Tuning a nanobody against a DUF2218 protein

A phenylalanine on one of the target's strands sits beside a helical surface lined with arginines and histidines, offering a greasy patch in polar surroundings. The target is a DUF2218 domain-containing protein from Actinomycetes, possibly a single domain of it, and the binder is a nanobody. All structures and outcomes here, whether gains, losses or ties, are computational predictions, not measurements.

Target sequence: MLRTQARVPTPSANRYAKQLCSHFSHRVKAEWSPPTGFIEFPRGGTCHLRADTDGLLLIAEATVPELLDRIRVTVGGHLERFARRDGLEVTWE

Starting nanobody: QVQLVESGGGLVQAGDSLRLSCAASGRTFSVYEMGWFRQAPGKERERVASIYVLIDSTDYADSVKGRFTISRDNAKRTLYLQMNTLKPEDTAVYYCAARGLRGRWYWGQGTQVTVSS

Modelled complex:
């Protein structure tokens, strides 16, 4: 299982986490139960979310590098889109 | 870097169908959205159809719903736009597009679709 994470500083972590999970829940299993949540992607990939007062932690897991890359870009890209007014950028470790 | 090359445009009659193709190359796993945009002379470029790559969720402009279908062949790294029941108002240059992190867009050079009455 391959894994990577991103720490996204923001005072709005809970709001963005809820928005991410809600967006993906239209197509895949996703739940937000603050302060944590998850998104289950096709082919067994996942992203776990944790919100605290300082920011949002995203943890992506996948069985192959290609799927991990797609999860990182998908979750990060949507978060950046939702947070465009804040200029938020997602950088994965 | 993602490169996009469109094909399949042409001159057709109203009511006809046409299928556009977009060949994608490079770091195609670095994008989360692909789509088709169009620009008629004197107008702003407008979104026609989008697909979110990992979950295959699609979205369409109201003016094309029910007539156009976006699809992908992941094995061939190709995006398609099936355009049915074409109207003169569909005349435009059609662009394949893809979006990655940092709001970066990648664009093809465009393919002309002309629908005569």
């Amino acid at each position: 299982m391959l894994r990577t994470q991103a720490r996204v500083p923001t005072p709005s972590a809970n709001r963005y986490a809820k928005q991410l999970c809600s967006h993906f829940s239209h197509r895949v299993k996703a739940e937000w139960s603050p302060p944590t949540g998850f998104i289950e992607f096709p082919r067994g990939g996942t992203c776990h979310l944790r919100a605290d007062t300082d920011g949002l932690l995203l943890i992506a897991e996948a069985t192959v590098p290609e799927l991990l890359d797609r999860i990182r870009v998908t979750v990060g890209g949507h978060l950046e889109r939702f947070a465009r007014r804040d200029g938020l950028e997602v950088t994965w470790e | 870097q993602v490169q996009l090359v469109e094909s399949g445009g042409g001159l057709v009659q109203a009511g006809d169908s046409l299928r556009l193709s977009c060949a994608a190359s490079g770091r195609t796993f670095s994008v989360y959205e692909m789509g088709w945009f169009r620009q008629a002379p004197g107008k702003e470029r407008e979104r026609v159809a989008s697909i979110y790559v990992l979950i295959d969720s699609t979205d369409y402009a109201d003016s094309v719903k029910g007539r156009f279908t976006i699809s992908r062949d992941n094995a061939k790294r190709t995006l398609y736009l099936q355009m049915n029941t074409l109207k003169p108002e569909d005349t435009a240059v059609y662009y394949c597009a893809a979006r990655g992190l940092r709001g970066r867009w990648y664009w093809g050079q465009g393919t002309q679709v002309t629908v005569s009455s």

Residues are numbered sequentially along each chain, not by an antibody scheme. In the starting model, the binder's CDR2 loop meets that phenylalanine, Phe41, while CDR1 lies against the helix carrying the target's Val73 and His78, and CDR3 reaches its Glu80 and Glu89. In each round, a script makes one or more replacements in the running best.

Round one is F29L, which is expected to weaken the complex greatly. The binder's Phe29, in CDR1, rests against the target's Asp69, and with leucine there the nanobody cannot be placed reliably. Leucine is smaller but still hydrophobic, and that contact hardly explains so large a loss.

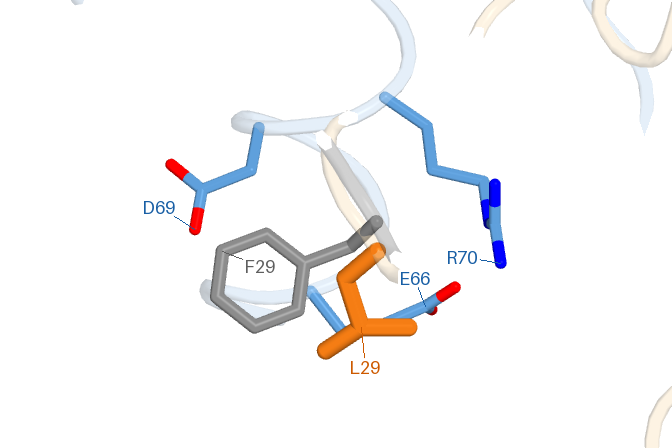
F29L laid onto the earlier design's pose near Glu66, Asp69 and Arg70, with the old side chain gray, the new one orange and target residues blue. Only one of the repeated predictions is pictured each time, with dashes for its possible hydrogen bonds; a bond that most other predictions lack is treated as absent in the text.

The D56G variant's affinity is estimated to be far lower than that of the running best. Asp56 in CDR2 only grazes the target's Arg27, yet the variant has no dependable binding mode. Glycine may loosen the loop or remove a useful negative charge near the arginine.

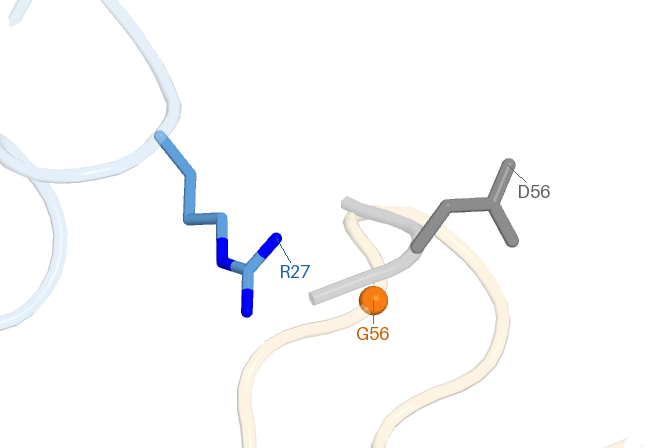
D56G beside the target's Arg27.

For the variant with S57D and G103N, we'd expect much stronger binding. In CDR2, Asp57 lies against the target's Arg27 as serine did. In CDR3, Gly103 hardly reached the target's Glu80, whereas asparagine hydrogen-bonds to its backbone and leans on Arg84. Meanwhile the binder's Leu101 leaves the target's Gly76, and the binder's Arg102 loses a bond to Thr91. The new amide contacts are a plausible source of the gain, though neither replacement is tested alone. Both are carried forward.

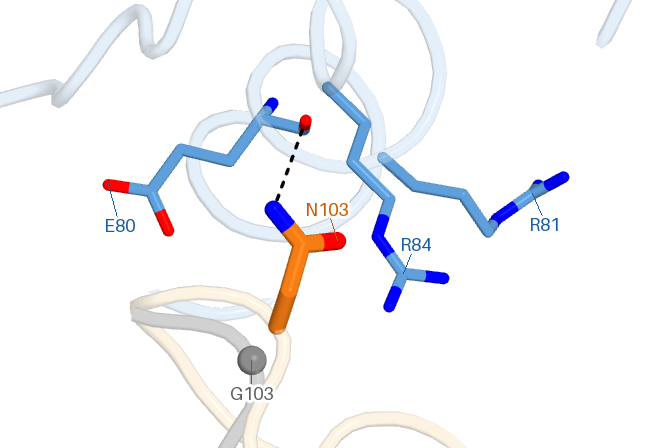
G103N with the target's Glu80, Arg81 and Arg84.

When I55P, D57Q and N103G are modeled together, the complex is severely destabilized. The binder's Ile55 had nestled among the target's Phe24, Arg27, Val28 and Phe41, with a backbone hydrogen bond to Arg27, and no credible pose remains. Proline constrains the backbone, glutamine removes a charge beside Arg27, and glycine gives up the asparagine's contacts. Any of these could contribute.

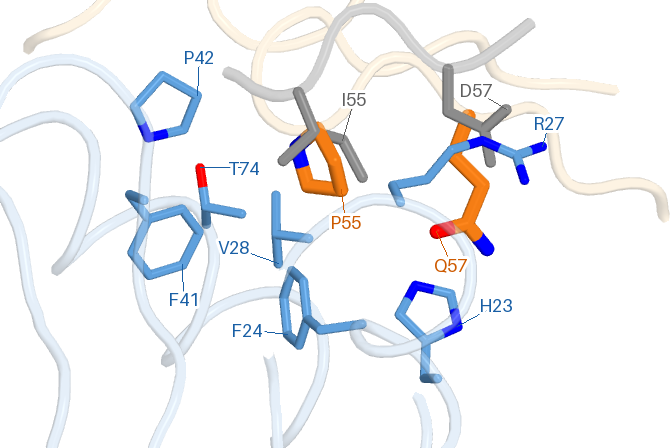
I55P and D57Q with target residues including Phe24, Arg27, Val28 and Phe41.

As for Y32F, V53I and L101W, the binder is predicted to end up binding far worse. Without a hydroxyl, Phe32 in CDR1 keeps its packing but loses the hydrogen bond to the backbone of the target's Gly77. Ile53 in CDR2 settles against Arg70, while bulky Trp101 trades the target's Val73 for Trp92. The binder's Arg102 and Asn103 lose their backbone-mediated bonds to Glu80 and find other partners, suggesting that CDR3 is pushed out of place.

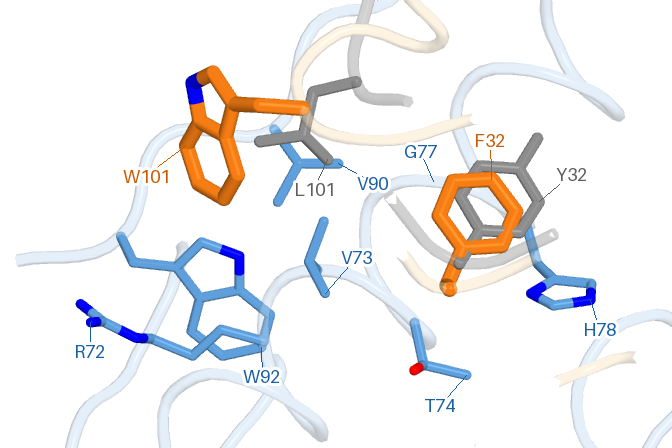
Y32F and L101W with the target's Val73, Gly77, His78 and Trp92.

Next, I55V is expected to weaken the complex sharply. Valine is one carbon shorter than the isoleucine lodged between the target's Phe24 and Phe41, and the variant yields no trustworthy arrangement. The contacts do not establish why such a small trim costs so much in this design.

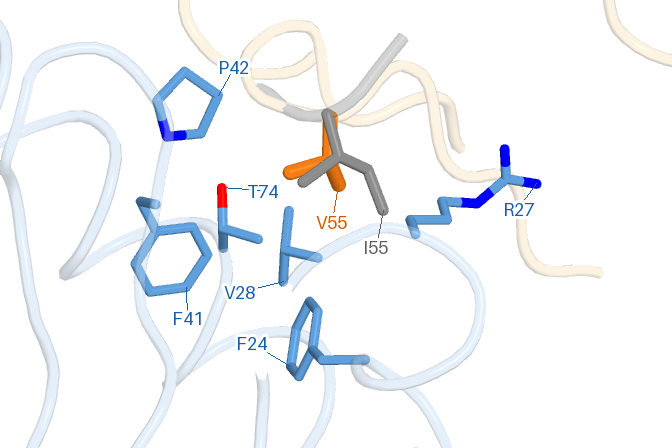
I55V among the target's Phe24, Arg27, Val28 and Phe41.

The L101S variant's affinity is estimated to be close to that of the running best. Leucine had rested on the target's Val73, and serine merely brushes Val73 and Glu80. The binder's Arg102 regains its bond to Thr91, while Ile55 loses its backbone bond to Arg27. A hydrophobic side chain seems optional here, but the tie leaves leucine in place.

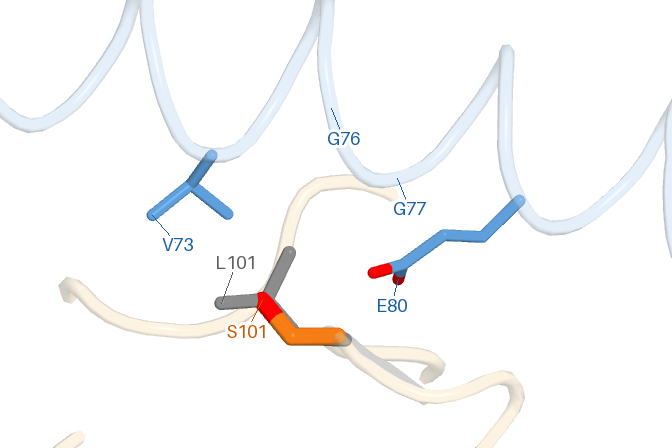
L101S near the target's Val73, Gly76, Gly77 and Glu80.

For F29N with I55F and N103R, we'd expect much weaker binding. No convincing complex emerges. The binder's Phe29 now only skims the target's Arg70 and Val73, so its change is hard to judge. A ring at 55 may crowd the target's Phe24 and Phe41, and arginine at 103 would bring positive charge toward Arg84.

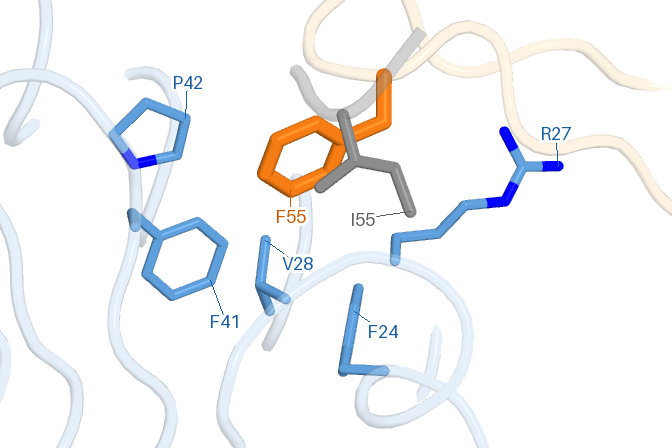
I55F with the target's Phe24, Arg27, Val28 and Phe41.

When Y52K is modeled, the complex is strongly destabilized. Tyr52 in CDR2 lay against the target's His23 and His78, but lysine finds no lasting partner. The nanobody shifts, making new contacts with Glu66, Arg43 and Arg70 while its Tyr32 leaves Val73 and Gly77. A positive charge probably sits poorly between histidines on an arginine-rich surface.

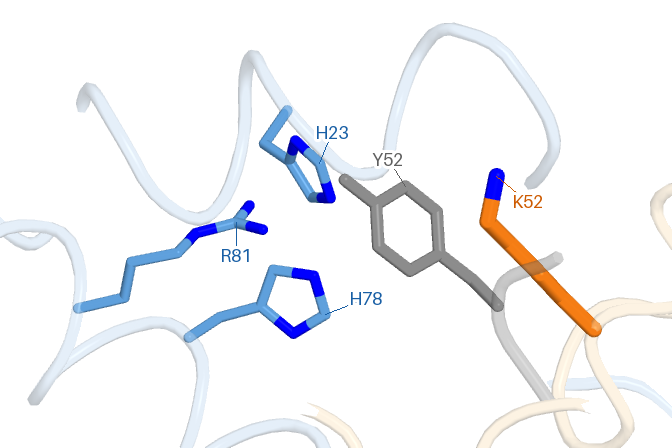
Y52K near the target's His23, His78 and Arg81.

As for L54F, I55D and D56L, predicted binding ends up far worse, with no well-defined pose. The binder's Leu54 had fitted against the target's Phe41, Arg70, Ile71 and Thr74. This round enlarges it, puts a charge into the hydrophobic position next door and removes the acid near Arg27, so the causes cannot be separated.

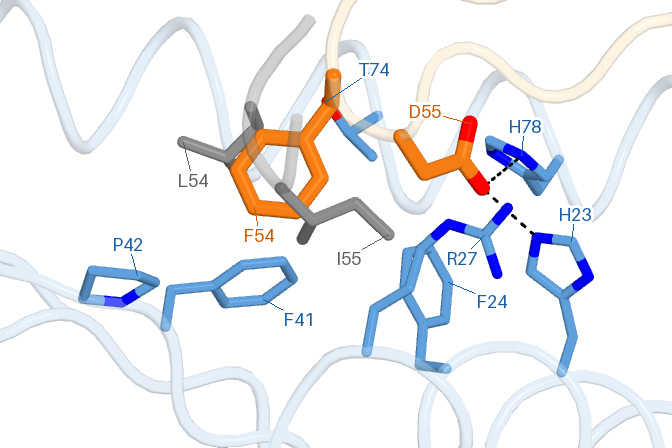
L54F and I55D with target residues including Phe24, Arg27, Phe41 and Thr74.

On its own, I55D is expected to weaken the complex drastically, and the nanobody's placement is uncertain. Although the target's Arg27 is close, isoleucine's other neighbors were Phe24, Val28 and Phe41. A carboxylate would likely shed water there with little in return. This replacement could suffice to explain the previous round.

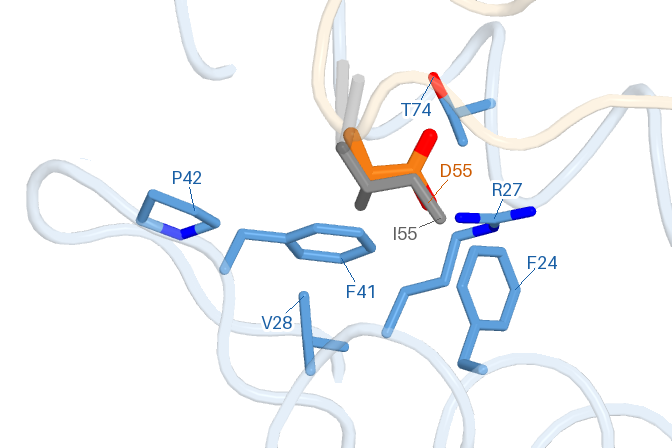
I55D among the target's Phe24, Arg27, Val28 and Phe41.

With Y32L and L54V, affinity is estimated to fall far below that of the running best. The modeling settles on no clear complex. Leucine cannot reproduce the binder tyrosine's flat packing along the target's helix or its bond to Gly77, and valine may not reach as far toward Phe41 and Ile71.

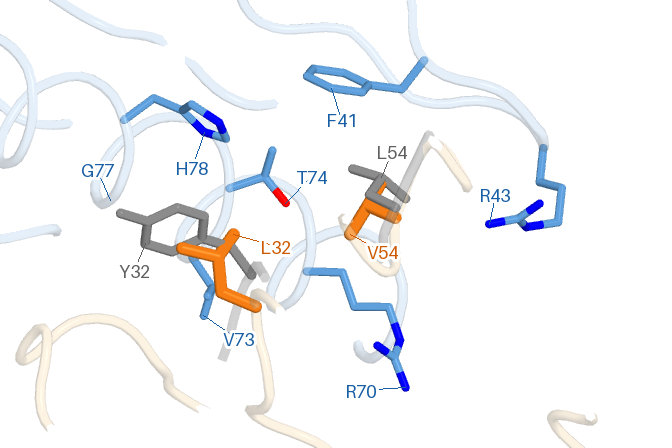
L54V and Y32L with the target's Phe41, Arg70, Val73, Gly77 and His78.

For V53I, L54E and D56E, we'd expect binding to be far weaker than the running best's. The binder's Val53 and Asp56 made only glancing contact with the target's Arg70 and Arg27, and their replacements are conservative. Glutamate facing the target's Phe41 and Ile71 is the likeliest problem, but without a reliable structure that remains an inference.

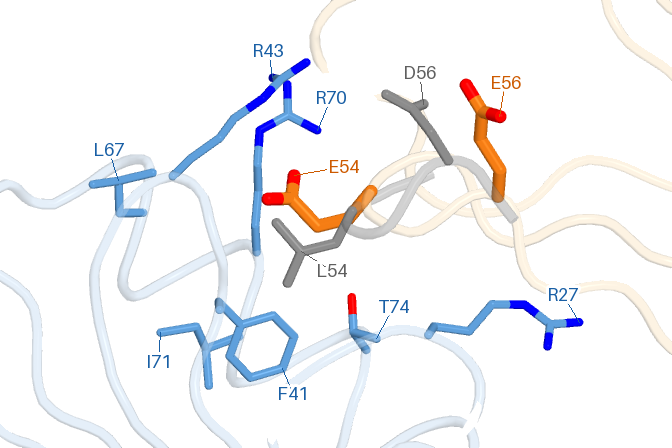
L54E and D56E with the target's Arg27, Phe41, Arg70 and Ile71.

When F29L, I55V and D57S are modeled together, the complex is stabilized. The binder's Leu29 lies against the target's Glu66 and Arg70, closing in where phenylalanine was only loosely engaged. Val55 keeps isoleucine's packing partners, though not its backbone bond, and the restored Ser57 hydrogen-bonds to Arg27. The binder's Val53 and Leu101 gain packing on Arg70 and Gly76, while Tyr52 draws back from His78. F29L and I55V each fared much worse alone in earlier backgrounds, so their effects appear to depend on the surrounding sequence. All three are carried forward.

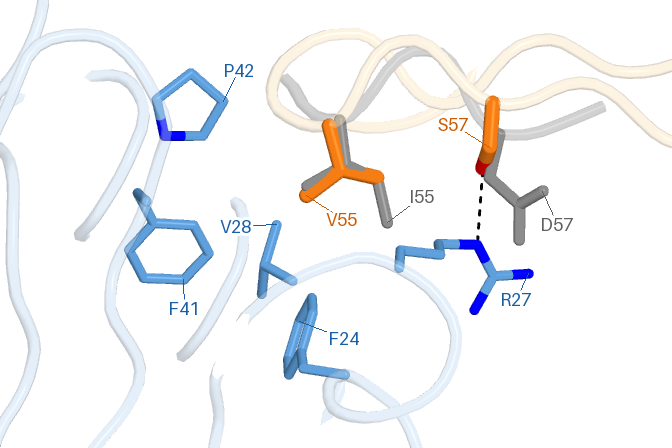
I55V and D57S with the target's Phe24, Arg27, Val28 and Phe41.

As for Y52E, the nanobody is predicted to bind better. Its Tyr52 had only slight contact left with the target's His78, whereas glutamate hydrogen-bonds to both His23 and His78. The gain comes even though Leu29 slips off the target's Glu66 and Leu101 off Gly76. Taken with the lysine result, this suggests that the histidines favor a negatively charged hydrogen-bond acceptor. Glu52 joins the running best.

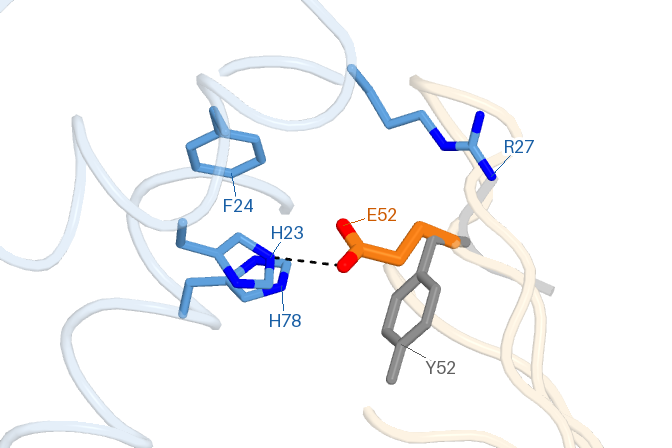
Y52E with the target's His23, Phe24, Arg27 and His78.

Together, S30A, L101F and N103L are expected to leave the complex about as stable as before. Position 30 in CDR1 stays at the fringe of the target's Val73. Phe101 spreads beyond Val73 to Gly76, Gly77, Glu80 and Val90, and Leu103 swaps asparagine's hydrogen bond for packing along Glu80, Arg81 and Arg84. Extra surface contact may simply offset the lost bond. The running best is unchanged.

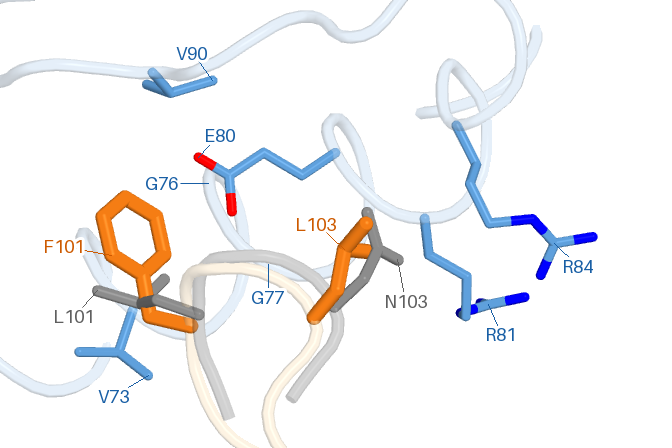
L101F and N103L with the target's Val73, Glu80, Arg81, Arg84 and Val90.

The L54Y variant's estimated affinity is about level with the running best's. Tyrosine retains the target's Phe41, Arg70 and Ile71, leaves Thr74, reaches Pro42, Arg43 and Leu67, and hydrogen-bonds to the Pro42 backbone. However, the binder's Thr28 and Leu29 lose contact with Arg70, and Tyr32 with Thr74. The ring seems to fit at CDR1's expense, and leucine stays.

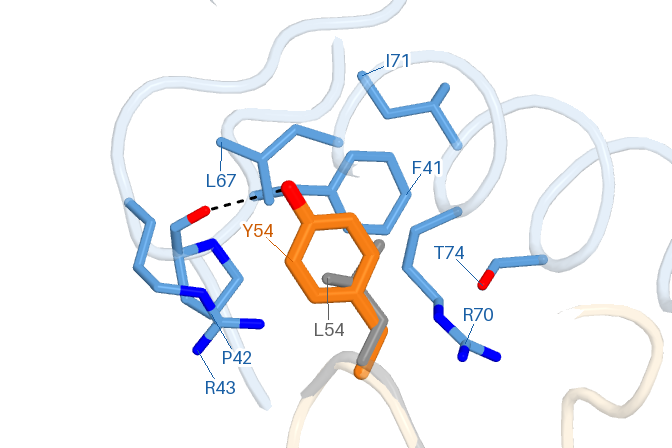
L54Y with the target's Phe41, Pro42, Arg43, Leu67, Arg70 and Ile71.

For S30L with R102N, we'd expect weaker binding. The binder's Leu30, like serine, scarcely meets the target's Val73. Arg102 had formed salt bridges with Glu80 and Glu89 and a hydrogen bond to the Val90 backbone, while the shorter, neutral asparagine holds on to nothing consistently. The binder's Tyr32 and Asn103 also lose their bonds to Gly77 and Glu80. Losing the arginine is the probable cause, although it is not changed alone.

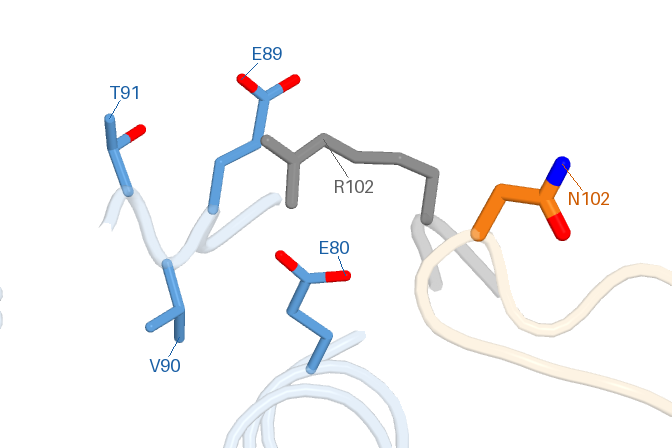
R102N with the target's Glu80, Glu89, Val90 and Thr91.

The best design overall comes from the Y52E round and differs from the start by F29L, Y52E, I55V and G103N. Its predicted binding is far better than the starting nanobody's, and its interface is modeled with confidence.

Final nanobody: QVQLVESGGGLVQAGDSLRLSCAASGRTLSVYEMGWFRQAPGKERERVASIEVLVDSTDYADSVKGRFTISRDNAKRTLYLQMNTLKPEDTAVYYCAARGLRNRWYWGQGTQVTVSS

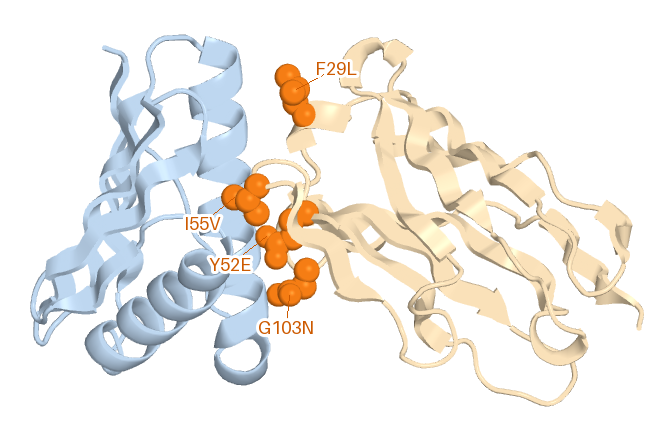
The whole final complex, with the target pale blue, the binder pale orange and side chains that differ from the start as orange spheres.

The predictions favor hydrophobic side chains at binder positions 54 and 55, against the target's Phe41 and its neighbors. Leucine or tyrosine serves at 54, and isoleucine or, depending on context, valine at 55. They also favor glutamate at 52 for the target's His23 and His78, tyrosine at 32 for the helix around Gly77, and arginine at 102 for Glu80 and Glu89. The cases for Tyr32 and Arg102 rest on contacts and combined replacements.

Asparagine at 103 suits the backbone of the target's Glu80, though leucine is tolerated in one combination. Leucine at 29 rests on the target's Arg70 in the right background, and position 101 accepts quite different side chains. The models argue against lysine at 52, aspartate at 55 and glycine at 56, and less directly against an acid at 54. In short, they favor keeping charge out of the greasy patch and matching the polar residues around it with complementary partners.